The target is a probable deoxyuridine 5'-triphosphate nucleotidohydrolase from Archaeoglobus fulgidus.

Target sequence: MAVLSGDEIRKLIQKEGLIRDYVDLETQIQPNGFDCTLRSVYRLRGCGRVDFDNSRRELPELEEVEFRDWVYLPKGVYRAKLNEVVRLGNDIMAIARPRSTLIRCGANVLTAVWDAGYEGRSEVSIVVHNDYGIWLSRNARIIQLVFIRLSSPTKGYEGVYKGENIDS

The binder, a helical miniprotein of 74 residues, starts as: GERLFRAAQRRAARISQNPKIFDRYIRQNGIDAGDDDDDDGEDGNSPAARRRRREAFLEASQNLRDEILRARRQ

The site on the target includes the aromatic strand residues W70, Y72 and W135, along with R43 and V71. Target loops contribute V65 through D69, P74, D131 and Y132. From here on, target residues are labelled as such, and all others belong to the binder.

Each mutant adds one or more swaps to the baseline, the best design so far. Nothing here is measured: structures and outcomes alike are computed predictions.

## Mutant 1

The first swaps are Q17N, F57Y and S61T. On helix 1, Q17 hydrogen-bonds to target R43 and the backbone of target Y72, and touches target V65 and V71. On helix 3, F57 lies against target R68 and D69, and S61 against target W70 and W135.

This mutant is expected to bind more weakly than the baseline. N17 keeps only target V65, Y57 hydrogen-bonds to target R68 but leaves target D69, and T61 retains both tryptophans. The shorter amide's lost contacts may be costly in this setting, though the three effects cannot be separated.

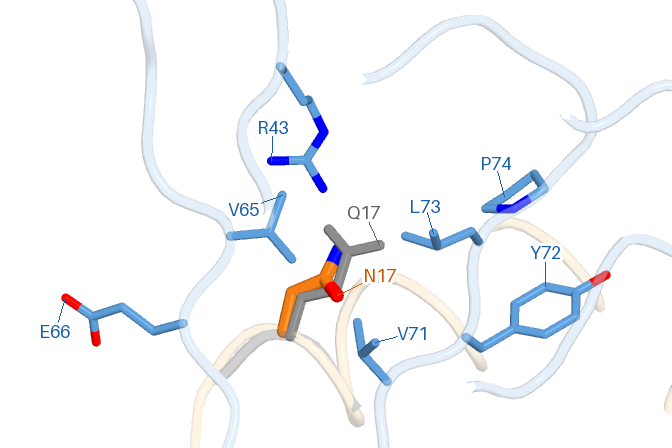
Q17N near target R43, V65, V71 and Y72, with the old side chain gray, the new one orange and target residues blue. Each close-up shows one of several predicted models, with close polar atoms joined by dashes; some don't hold up in repeat predictions, and the text doesn't count them.

## Mutant 2

Q17L removes the hydrogen-bonding amide, N18Y enlarges a loop residue that grazes target E66, and L58K replaces a leucine resting on target W70.

The binder ends up with far worse predicted binding, and no reliable placement emerges. Leucine cannot make side-chain hydrogen bonds, and lysine brings charge to a hydrophobic contact. Either could contribute, as could the bulky tyrosine.

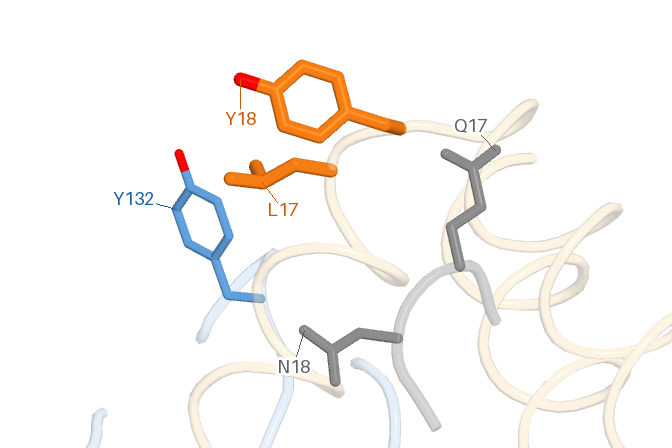
Q17L and N18Y with target Y132, the old binder superimposed on the new pose.

## Mutant 3

This mutant combines Q9V, R10E, S16T and S61T. Q9 hydrogen-bonds to target Y72 and the backbone of target D131, while R10 has no steady partner. S16 sits against target V71 and W135 and hydrogen-bonds to the backbone of target Y72. S61 meets the two target tryptophans.

With these swaps applied, predicted binding falls sharply. The binder's position is too uncertain to read contacts from. One possibility is that threonine's extra methyl group crowds the close approach at position 16.

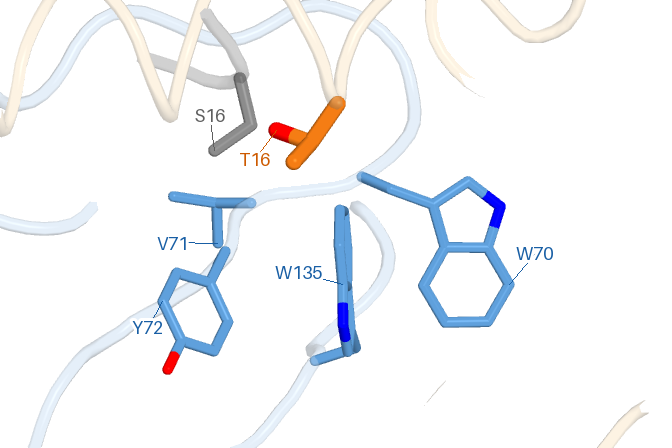
S16T with target W70, V71, Y72 and W135.

## Mutant 4

D23Y, S61F and R65Y each introduce an aromatic ring. D23, on helix 2, forms a salt bridge with target R68. S61 contacts target W70 and W135, and R65 only brushes the latter.

The computed outcome is a large loss of binding. Y23 still touches target R68, as R53 now does, but the salt bridge is gone. F61 keeps target W135 and loses target W70, while Y65 remains marginal. The missing charge pair and an oversized residue at 61 are both plausible causes.

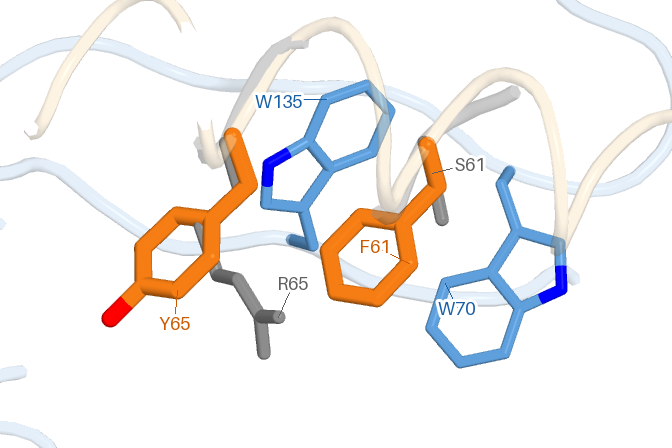
S61F and R65Y with target W70 and W135.

## Mutant 5

S16M and Q17H replace both residues that hydrogen-bond to the backbone of target Y72. P19M replaces a helix 2 proline nestled against target E66 and F67.

Against the baseline, modelled binding is judged far worse, with no dependable pose. Methionine may be too large at 16, and losing the rigid proline may loosen the approach to helix 2.

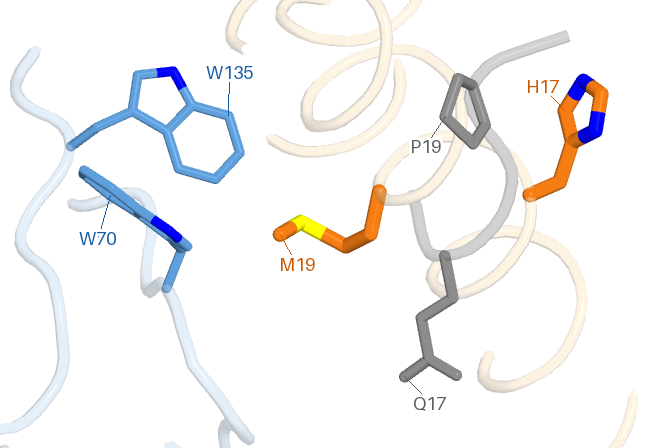
Q17H and P19M with target W70 and W135, the old binder overlaid on the new pose.

## Mutant 6

Here the swaps are Q9V, F57Y, L58F and S61T. Q9 makes hydrogen bonds to target Y72 and the target D131 backbone. F57 touches target R68 and D69, L58 touches target W70, and S61 touches target W70 and W135.

The prediction suggests slightly better binding, and all four swaps enter the baseline. V9 trades hydrogen bonds for nonpolar contact with target Y72 and P74. Y57 hydrogen-bonds to target R68, while F58 and T61 keep their tryptophan partners. Elsewhere, S16 gains contact with target Y72, and R6 and R72 lose their salt bridges to target D131.

Better packing on the aromatic surface may just outweigh the polar losses. Q9V and S61T are tolerated here, which turns suspicion in mutant 3 toward R10E or S16T.

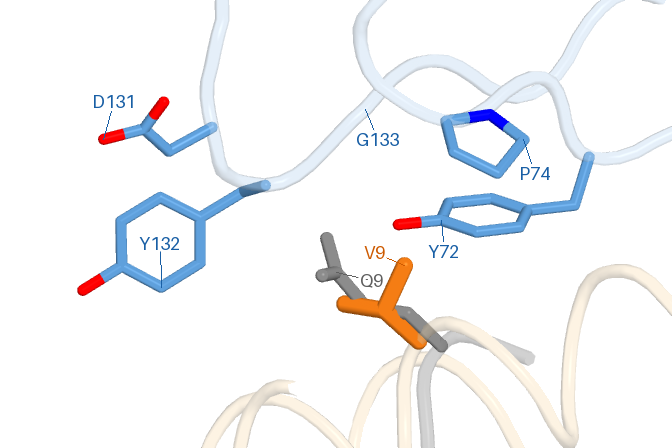
Q9V with target Y72, P74, D131 and Y132.

## Mutant 7

Next come S16T, F58E, T61V and L69E. S16 contacts target V71, Y72 and W135. F58 leans on target W70, T61 on both target tryptophans, and L69 on target Y132.

This mutant is expected to bind far more weakly than the baseline, and it cannot be placed with confidence. Glutamates are probably poor substitutes for hydrophobic residues against aromatic rings, although S16T is also present again.

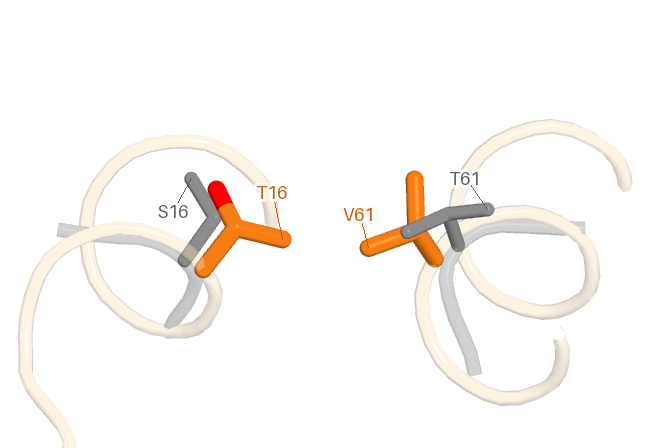
S16T and T61V, with the old binder overlaid on the new pose and no target residue near enough to draw.

## Mutant 8

S16T and Q17N are joined by D66R. S16 and Q17 both hydrogen-bond to the backbone of target Y72, and Q17 also reaches target R43 and V65. D66 makes no lasting contact.

The binder ends up binding far worse in the prediction, with an unresolved pose. Because position 66 lies outside the interface, the helix 1 swaps are the likelier cause.

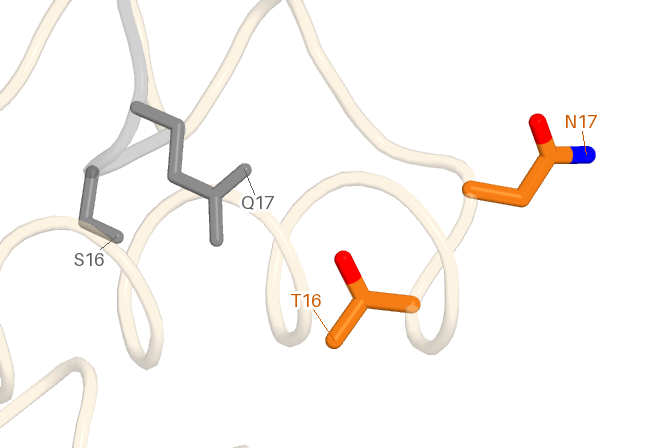
Q17N and S16T, with the old binder superimposed on the new pose and no target residue within drawing range.

## Mutant 9

S16T and Q17N alter the same contacts again, this time alongside R3A, at a position with no steady target partner.

With these swaps applied, computed binding drops steeply, and again there is no trustworthy pose. The repeated result points to the shared pair, without distinguishing between its members.

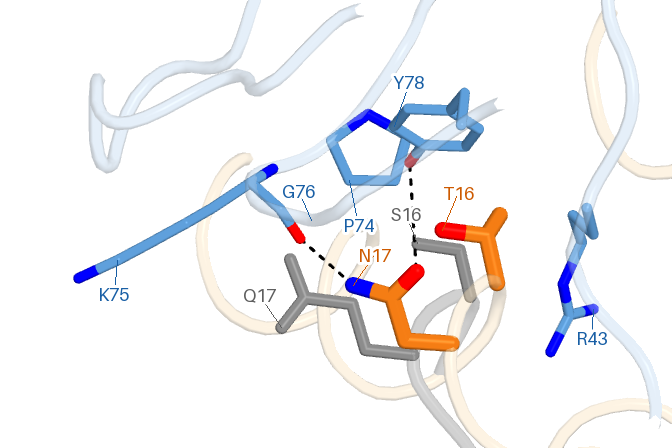
Q17N and S16T with target R43, P74, K75 and Y78, the old binder overlaid on the new pose.

## Mutant 10

Q17N now stands alone. It takes one methylene from the side chain that touches target V65 and hydrogen-bonds to target R43 and the target Y72 backbone.

The predicted outcome is an improvement in binding, so Q17N joins the baseline. N17 loses target R43 but keeps the other two interactions. S16 exchanges its contacts with target V71 and Y72 for a hydrogen bond to target W135. A12 also reaches target W135, and Y57 touches target D69.

The shorter amide may let helix 1 settle more favorably. Context appears to matter: this design differs from mutant 1, where N17 lacks the backbone hydrogen bond, only by Q9V and L58F.

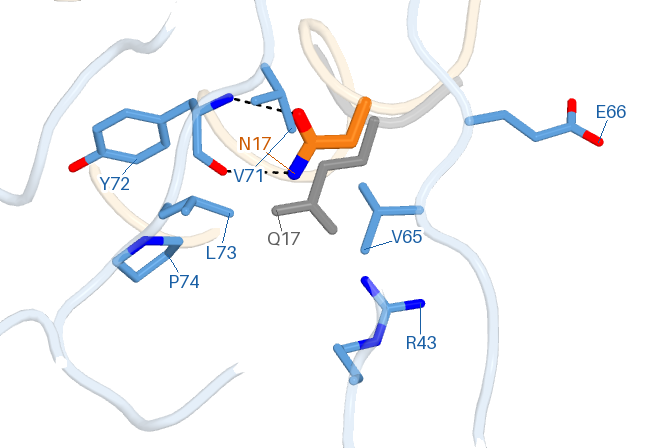
Q17N with target R43, V65, V71 and Y72.

## Mutant 11

The sole swap is S16T, at the serine that now hydrogen-bonds to target W135.

Against the baseline, predicted binding is judged far worse, and the pose becomes unreliable. Threonine keeps the hydroxyl but adds a methyl branch next to the backbone, which probably fits poorly in this helical contact. This swap could also account for the losses in mutants 3, 7, 8 and 9.

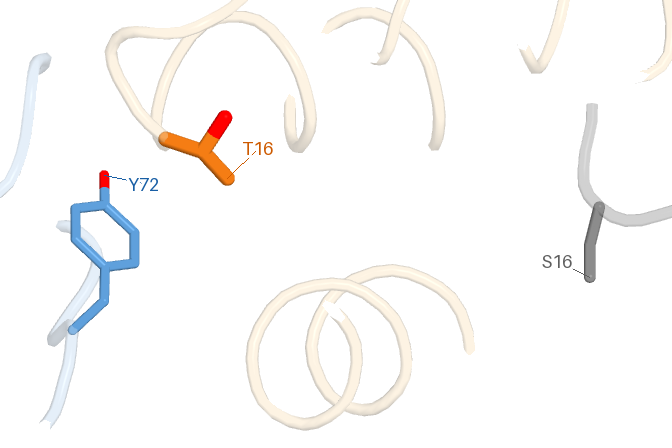
S16T with target Y72, the old binder superimposed on the new pose.

## Mutant 12

L64I changes a helix 3 leucine that rests against target W135.

The calculation suggests much poorer binding, with no settled pose to inspect. Leucine and isoleucine are equal in size and both hydrophobic, so shape is the likely issue. Branching closer to the backbone may spoil the fit to the tryptophan or strain the helix.

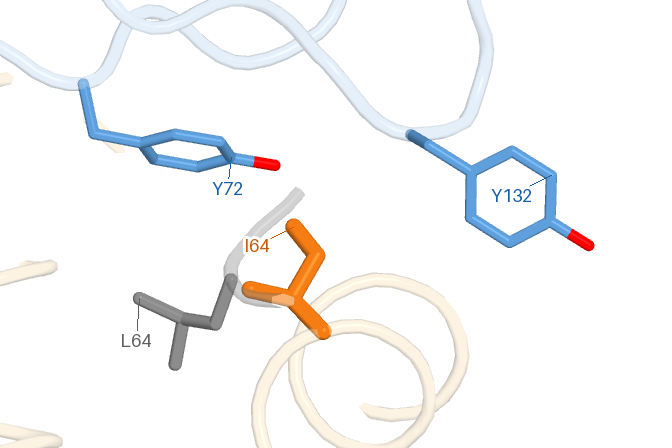
L64I with target Y72 and Y132, the old binder overlaid on the new pose.

## Mutant 13

The swaps are N29Q on helix 2, and A48E and L69I on helix 3. Only L69 has a steady partner, target Y132.

This mutant is expected to bind more strongly than the baseline, and all three swaps are kept. None of the new residues makes consistent target contact, and A12 loses target W135, so the contacts do not explain the gain. An effect on the binder's own fold is possible.

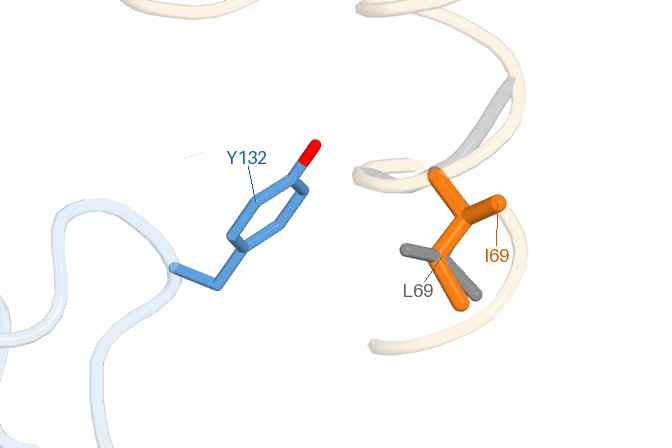
L69I with target Y132.

## Mutant 14

F58M, T61I and I68L all face the aromatic patch. F58 contacts target W70, T61 contacts target W70 and W135, and I68 contacts target Y72 and W135.

The binder ends up with worse predicted binding, so the baseline stands. The new residues keep the same partners, but V9 loses target Y72, A13 loses target P74, and F22 loses target R68. Meanwhile, A12 regains target W135, and R72 recovers its salt bridge to target D131. Reshaping helix 3 may shift the other helices enough to outweigh those gains.

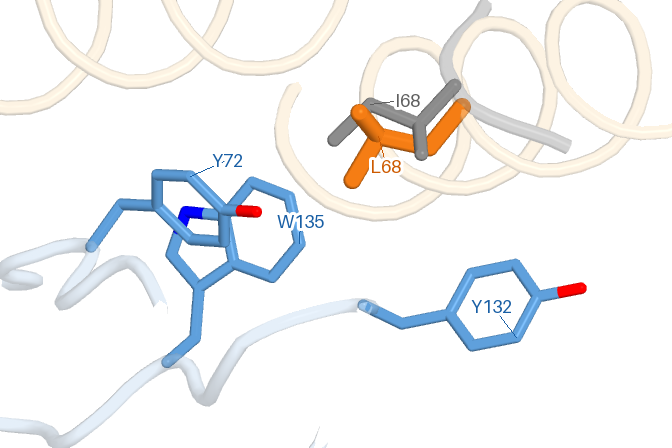
I68L with target Y72, Y132 and W135.

## The resulting design

The best design is mutant 13, which carries Q9V, Q17N, N29Q, A48E, F57Y, L58F, S61T and L69I. It is predicted to bind far better than the starting design, and its interface is modelled with confidence.

Final sequence: GERLFRAAVRRAARISNNPKIFDRYIRQQGIDAGDDDDDDGEDGNSPEARRRRREAYFEATQNLRDEIIRARRQ

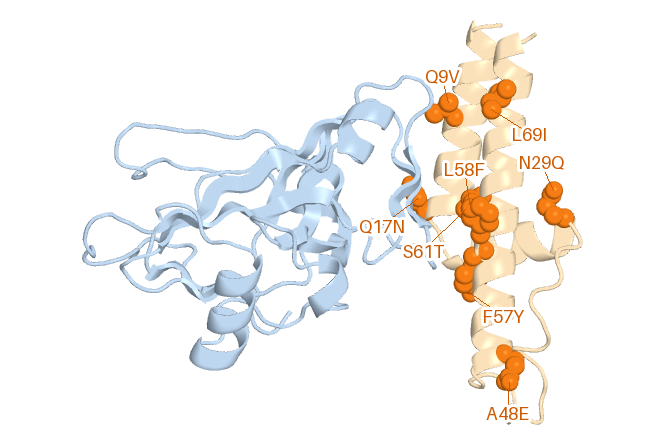
The final complex, with the target pale blue, the binder pale orange and side chains that differ from the start as orange spheres.

## What this target wants

The predictions favor closely fitted, largely nonpolar contact with the target's aromatic residues. On helix 3, F58 and T61 cover target W70, while T61, L64, R65 and I68 meet target W135. On helix 1, V9, A12 and A13 lie against target Y72, and at the loop edge F5 and R72 contact target Y132. Around target R68, the favored design retains P19, the aromatic F22 and Y57, and a salt bridge from acidic D23.

Single swaps give the clearest preferences: a small serine at 16 for target W135, leucine over isoleucine at 64, and, once V9 and F58 are present, asparagine at 17 for the target Y72 backbone.

The predictions argue against threonine at 16 and isoleucine at 64. Less certainly, since the evidence comes from combined swaps, they disfavor methionine at 16, charge at 58, large residues at 61 and loss of the acid at 23. Salt bridges to target D131 and the hydrogen bond to target R43 appear dispensable.